# Nanobody design review: a cytochrome c domain from Hyphomicrobiales

The surface this nanobody covers is built from two loops, each presenting a phenylalanine, and neighbouring helices that offer mostly aromatic and aliphatic side chains. It belongs to a cytochrome c domain-containing protein from Hyphomicrobiales.

Target sequence: MKIWMTPALLAAALGVSSYAAAQESPQVAQGKALYGEFCTICHGADGKRGEGFQTPIWGPGTLIAKFGTAQGLFEYHQMMMPFNDPNLMNDEQKWAVVAFLLANHGAIKPADTVSAANASAIPIKPPQ

Starting nanobody: EVQLVESGGGLVQAGGSLRLSCVASGIPIEKRPLAWYRQPPGNERDWVATILGSSTSYADSVKGRFTVSRDNAKNTLYLQMNSLEPEDTATYYCWDHNLLIWGQGTLVTVSS

Computed backbone of the complex, before any changes:
């Protein structure tokens, strides 16, 4: 009855999958909720073929690369989104929606955050 | 190619009315998400009114004075502006949200 090799299993089994499963930043998660509340009626649950707006807003067929950077996309939302009333959301909420859109597009990782401090350095590339 | 062309701007006295037109070419405007914006001299472009399907919405500063509408047969978006105030002085633009394009604008000057 000699089992001295059990120490290696202790740390590896813990937290690994729970951290991997929860890799949305709080900002991206907030953006996802705000998208569901304010955006899906017009843009659709999948960001495309919405009843009022058929053009995708991330992924294949999107025009969001036209805004250049995360800062450009934010400024567009600041002035023009939500389309039915741009004043329905404040700037913090608009940063969160921008982060969600960019995570879906692959311009940032889901765990990343976007703000005035970094947004000009985050390019939005055409979909591959 | 797709173009939006605004017209109907001009000089008007406070309390007066104007109707702006935005004629689309290259696409039918029916049901499209369209909006009016305005840029006061030396300022940024501000939202004025939106039409989406049959639904309309307005900035607080123009509610009750301005009406957005479309005429599908003429392929034209309209902005009826009543009870104009000097603060309404701006270049007015139409916007197509699906294509992300602006018209070239039409200047409205409201004198007191």

All structures and binding outcomes here are predicted, and none has been measured. Numbering is sequential along each chain and follows no antibody scheme.

At the start, binder Pro33, Ala35, Thr50 and His97 surround target Phe83, while binder Leu52 and Asn98 help cover target Phe53. The binder's Tyr37, Trp95, Leu100 and Trp102 lie against the helices. Each step mutates the template, meaning the best binder so far.

## Step 1: Asn98 to Ile, Leu100 to Ser

Both mutations fall in CDR3. Asn98 touches target Phe53 and Leu100 rests on target Leu63 and Phe67, while their backbones hydrogen-bond to target Thr55 and Lys66, respectively. The variant is far inferior by the score and is dropped. No reliable complex emerges; lost hydrophobic contact at 100 or lost polarity at 98 could be responsible.

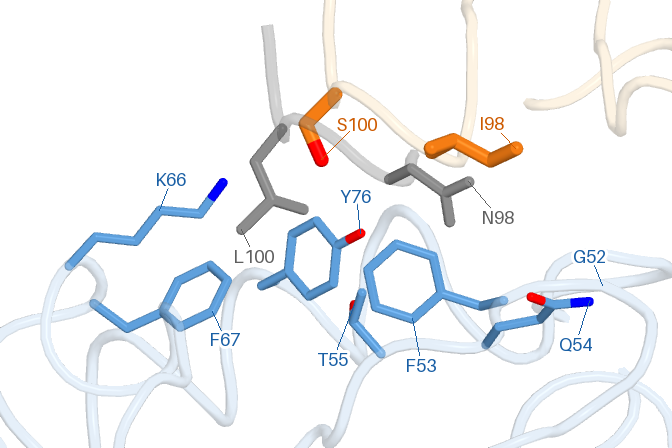
Asn98 to Ile and Leu100 to Ser near target Phe53, Thr55, Lys66 and Phe67, with old side chains gray, new ones orange and target residues blue. Each close-up shows one of several predicted models, with close polar atoms joined by dashes; the description keeps to bonds found in a majority of the models.

## Step 2: His97 to Asn, Asn98 to His

In CDR3, His97 contacts target His43, Phe53, Met81 and Phe83 and hydrogen-bonds to target Tyr76, while Asn98 meets target Phe53 and Thr55. The pair is predicted to be roughly neutral, so the template stands. Asn97 retains target Tyr76 and Phe83 as partners, and His98 retains target Phe53 and Thr55, which may explain the similar result.

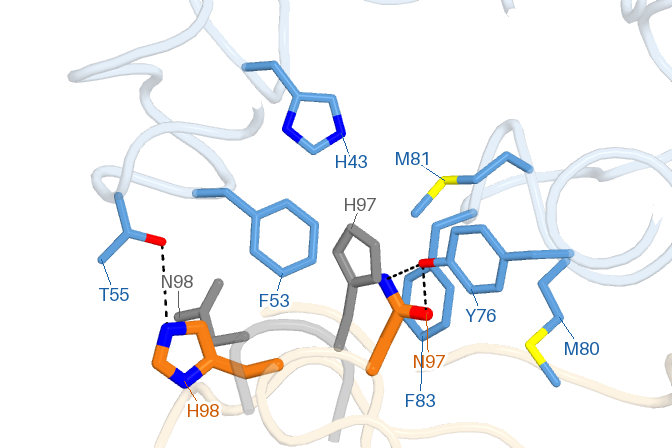
His97 to Asn and Asn98 to His among target Phe53, Thr55, Tyr76 and Phe83.

## Step 3: His97 to Asn

This time only His97 changes, in its place among target Phe53, Tyr76 and Phe83. The variant is superior by the score and becomes the template. Asn97 keeps the tyrosine hydrogen bond and touches both phenylalanines, and the backbone of binder Leu99 gains a hydrogen bond to target Lys66. A compact amide may fit this aromatic cluster more easily than a ring. By comparison, His98 appears to cancel the benefit in step 2.

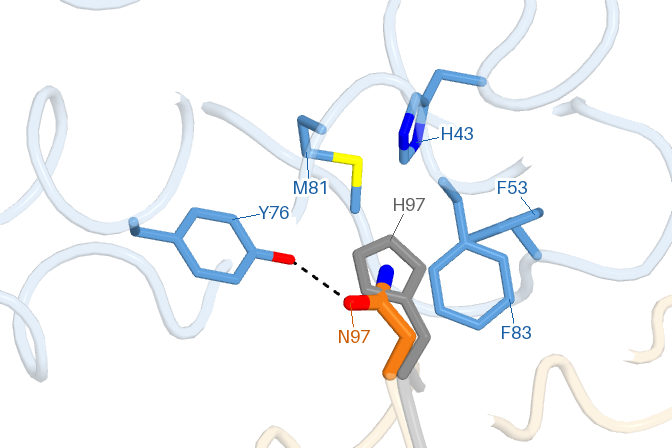
His97 to Asn with target His43, Phe53, Tyr76, Met81 and Phe83.

## Step 4: Trp95 to Lys, Leu99 to Trp

Within CDR3, Trp95 lies against target Tyr76 and Met80, and Leu99 reaches target Lys66 through its backbone. Replacing both is predicted to be strongly deleterious, and neither mutation is kept. The binding geometry becomes uncertain. A charge on a hydrophobic patch is a plausible cause, though the added bulk at 99 may also matter.

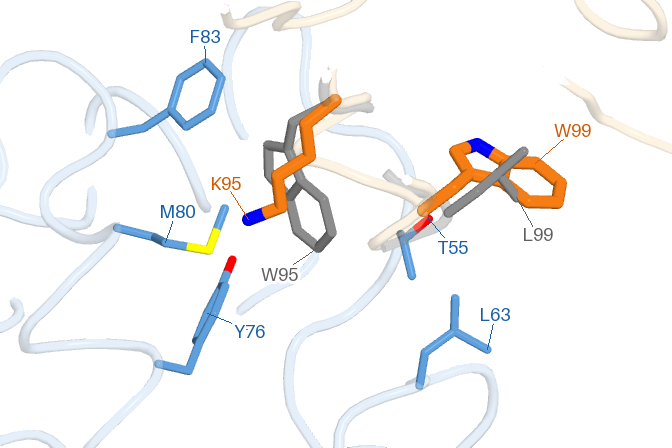
Trp95 to Lys and Leu99 to Trp, overlaid on the template's pose, near target Leu63, Tyr76 and Met80.

## Step 5: Leu52 to Lys, Leu100 to Met

Leu52 in CDR2 covers target Gly52 and Phe53, while Leu100 now nestles among target Leu63, Lys66, Phe67 and Tyr76. By the score the result is far inferior, leaving the template unchanged. The binder cannot be placed with confidence. Lysine may suit the phenylalanine poorly, or flexible methionine may fill the helical patch less well.

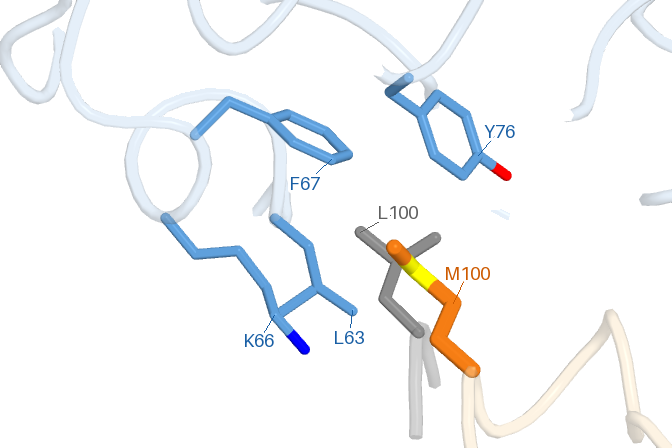
Leu100 to Met beside target Leu63, Lys66, Phe67 and Tyr76.

## Step 6: Lys31 to Arg, Leu100 to Ile

Lys31 in CDR1 only grazes target Gly52, whereas Leu100 fills the helical patch beside target Tyr76. These mutations are predicted to be deleterious and are set aside. Arg31 merely brushes target Glu51. Ile100 keeps the other helical contacts but loses target Tyr76, and binder Asn98 loses a hydrogen bond to the backbone of target Gln54. Isoleucine's different branching may be costly, although it is not tested alone.

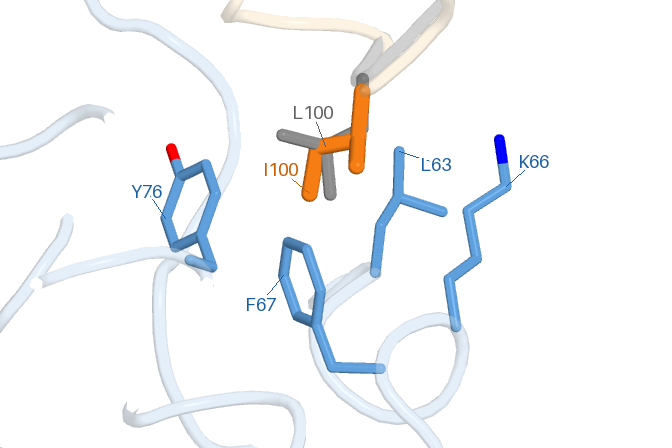
Leu100 to Ile beside target Leu63, Lys66, Phe67 and Tyr76.

## Step 7: Ser54 to Gly

Ser54 in CDR2 has no lasting contact with the target. Removing its side chain is predicted to be about neutral, and the template keeps serine. Gly54 finds no steady partner either, as expected for a position outside the interface.

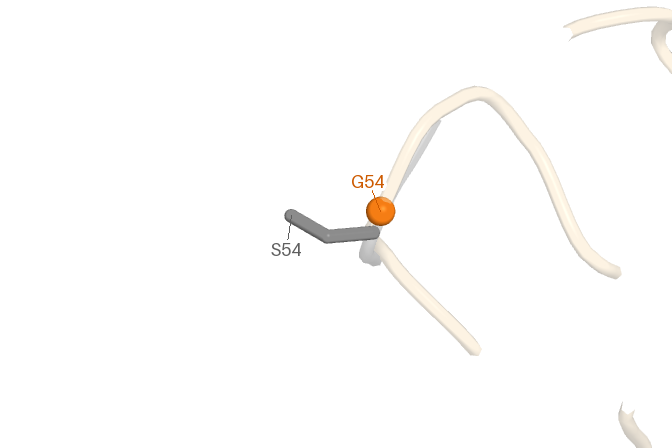
Ser54 to Gly, with no target residue near enough to draw.

## Step 8: Leu52 to Ile

Leu52, which lies over target Gly52 and Phe53, is exchanged for its isomer. The mutation is predicted to be beneficial and is carried forward. Ile52 touches both target Phe53 and Phe83, suggesting that branching nearer the backbone fits better where the two loops meet.

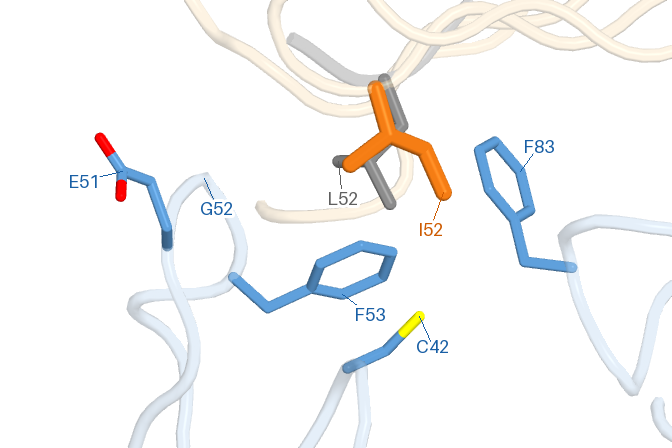
Leu52 to Ile near target Glu51, Gly52, Phe53 and Phe83.

## Step 9: Pro33 to Gly, Asn98 to Asp

Pro33 in CDR1 rests on target Gly52, Phe53 and Phe83. Asn98 hydrogen-bonds to the backbone of target Gly52 and Gln54 and, through its own backbone, to target Thr55. The double mutant is superior by the score, and both mutations join the template.

Gly33 forms a main-chain hydrogen bond with the backbone of target Gly52. Asp98 settles against target Phe53, Gln54 and Thr55, bonding to the backbone of the latter two and to the threonine side chain. Binder Ile52 trades target Phe53 for Glu51, while binder Trp95 loses target Tyr76 and binder Leu99 loses its bond to target Lys66. Glycine supplies an NH that proline lacks, and a carboxylate is a good acceptor for loop NH groups, so either mutation could contribute.

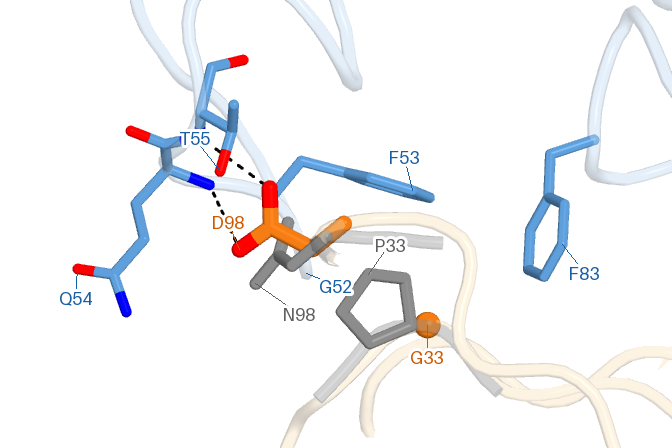
Pro33 to Gly and Asn98 to Asp with target Gly52, Phe53, Gln54, Thr55 and Phe83.

## Step 10: Ala35 to Trp, Ile52 to Tyr

Ala35 in CDR1 touches target Phe83, and Ile52 touches target Glu51 and Phe83. With aromatics at both positions, the design is far inferior by the score and is discarded. It has no dependable bound arrangement, probably because one or both rings crowd the space around the phenylalanine.

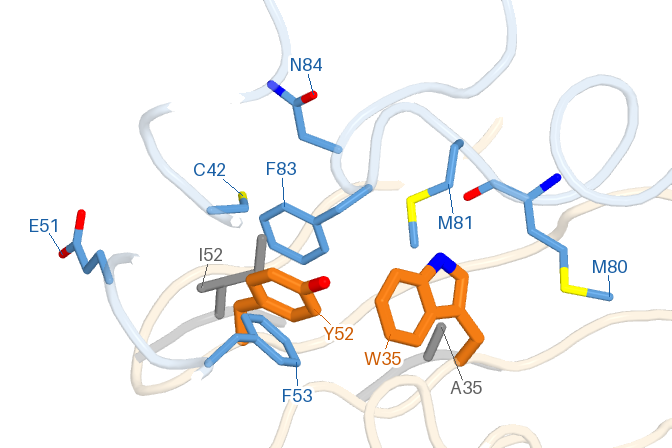
Ala35 to Trp and Ile52 to Tyr near target Glu51, Phe53, Met80 and Phe83.

## Step 11: Ile52 to Leu, Asn97 to Asp

Ile52 contacts target Glu51 and Phe83, while Asn97 touches both target phenylalanines and bonds to target Tyr76. The combination is predicted to be deleterious and is not adopted. Leu52 contacts target Glu51 and Phe53, and both it and binder Trp95 lose target Phe83. Asp97 preserves the amide's contacts and adds packing against target Tyr76 and Met81. Undoing step 8 may account for the decline, as may placing a charge among aromatic rings.

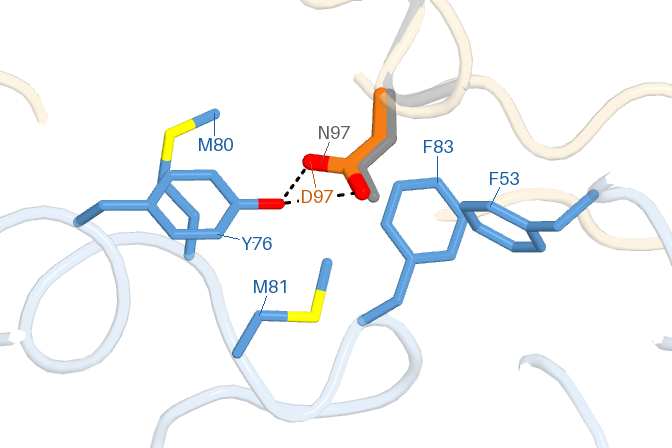
Asn97 to Asp among target Phe53, Tyr76, Met81 and Phe83.

## Step 12: Ser57 to Thr

Ser57 in CDR2 hydrogen-bonds to the backbone of target Asn84. Threonine is about level by the score, so serine stays. Thr57 keeps the bond and also leans on that asparagine, an extra contact that seems to be worth little by itself.

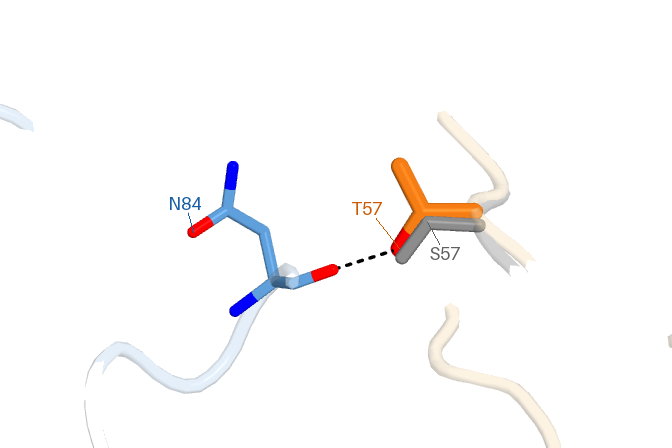
Ser57 to Thr beside target Asn84.

## Step 13: Asp98 to Thr, Leu99 to Phe

Asp98 grips the target loop from Phe53 to Thr55, while Leu99 just skims target Leu63. The predicted effect is strongly deleterious, and the template is retained. Thr98 makes only glancing contact with target Phe53 and Leu63, Phe99 has no stable partner, and binder Gly33 loses its bond to target Gly52. Loss of the loop's hydrogen bonds is the likely cause, though either mutation could play a part.

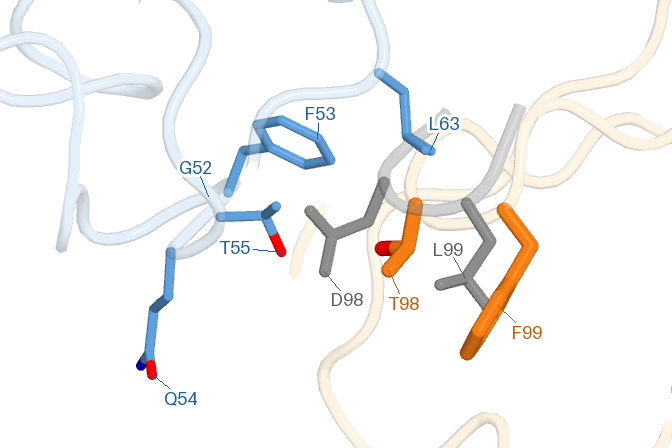
Asp98 to Thr and Leu99 to Phe near target Phe53, Gln54, Thr55 and Leu63.

## Step 14: Ala35 to Val

Ala35 points its methyl group at target Phe83. Valine is far inferior by the score and is rejected. No convincing complex is modelled. Since this is the only mutation, the position seems too tight for even modest extra bulk, which would also fit step 10.

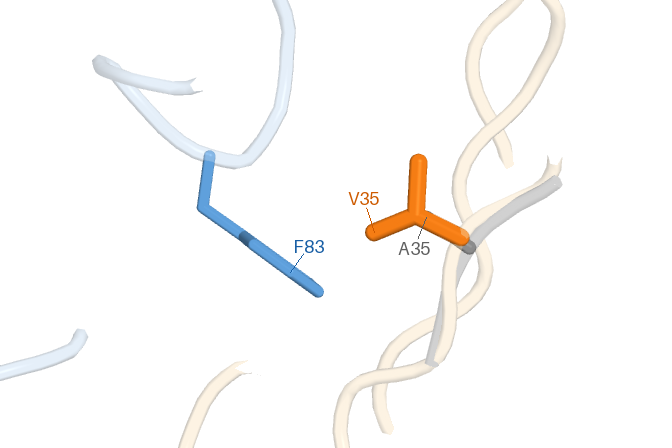
Ala35 to Val beside target Phe83.

## Step 15: Ala35 to Tyr, Asp98 to Gln

Ala35 sits against target Phe83, and Asp98 bonds to target Gln54 and Thr55. Changing them together is predicted to be severely deleterious, so both remain. The variant has no trustworthy placement. Tyrosine probably overfills position 35, and the longer, uncharged glutamine may also disturb the loop's hydrogen bonds.

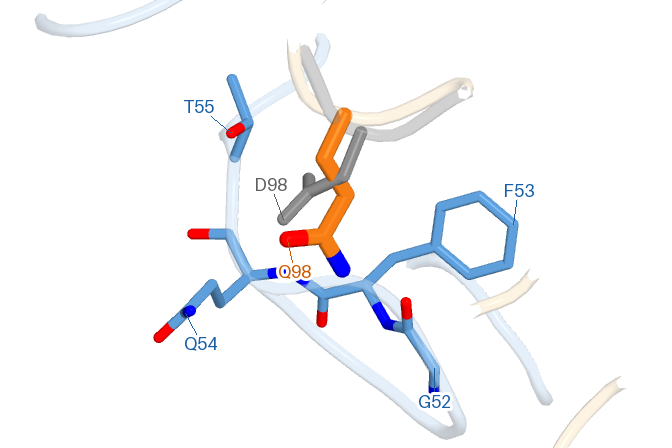
Asp98 to Gln, overlaid on the template's pose, with target Gly52, Phe53, Gln54 and Thr55.

## Step 16: Ser57 to Thr, Leu99 to Glu

Ser57 bonds to the backbone of target Asn84, and Leu99 lightly touches target Leu63. This variant is superior by the score and becomes the template. Thr57 behaves as in step 12, Glu99 brushes target Leu63 and Lys66, and binder Tyr37 gains a hydrogen bond to the backbone of target Met79. Because Thr57 alone is neutral, the gain points to Glu99, by itself or together with threonine. Attraction to the lysine is plausible, but such faint contacts do not establish the reason.

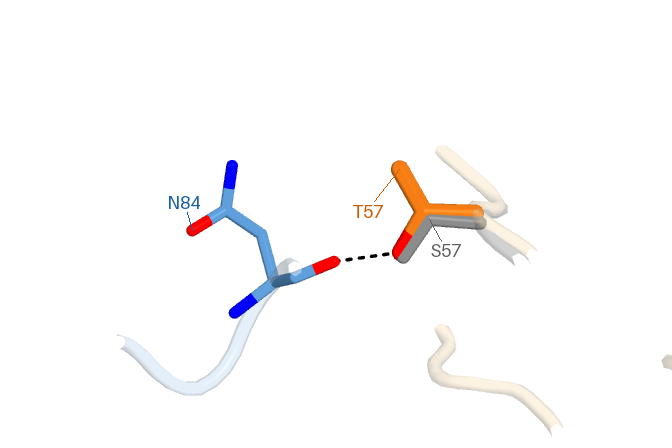
Ser57 to Thr next to target Asn84.

## The resulting design

The best design combines Pro33 to Gly, Leu52 to Ile, Ser57 to Thr, His97 to Asn, Asn98 to Asp and Leu99 to Glu. It is far superior to the start by the score, and its interface is predicted with confidence.

Final nanobody: EVQLVESGGGLVQAGGSLRLSCVASGIPIEKRGLAWYRQPPGNERDWVATIIGSSTTYADSVKGRFTVSRDNAKNTLYLQMNSLEPEDTATYYCWDNDELIWGQGTLVTVSS

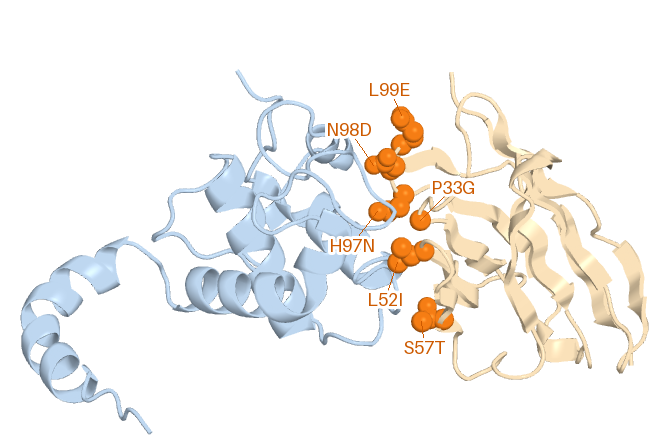
The whole final complex, with the target pale blue, the binder pale orange and side chains that differ from the start as orange spheres.

## What this target wants

The predictions favor compact binder side chains around target Phe83: alanine at 35, isoleucine at 52 and a neutral amide at 97 that also bonds to target Tyr76. Along the target loop from Gly52 to Thr55, they favor hydrogen bonding through binder Gly33 and Asp98, whose benefit is seen as a pair.

On the helices, the preferred models keep binder Trp95 on target Met80 and binder Leu100 among target Leu63, Phe67 and Tyr76. Glutamate is favored at the peripheral binder position 99, at least alongside Thr57. Binder Tyr37, Trp47, Thr50 and Trp102 also carry the interface, covering much of target Met79 to Pro86, but no step tests them.

The clearest predicted liability is added bulk at binder position 35. Variants with lysine at 52 or 95, aspartate at 97, aromatics at 52 or 99, or replacements for Asp98 or Leu100 are also disfavored, although each carries a second mutation that may share the blame.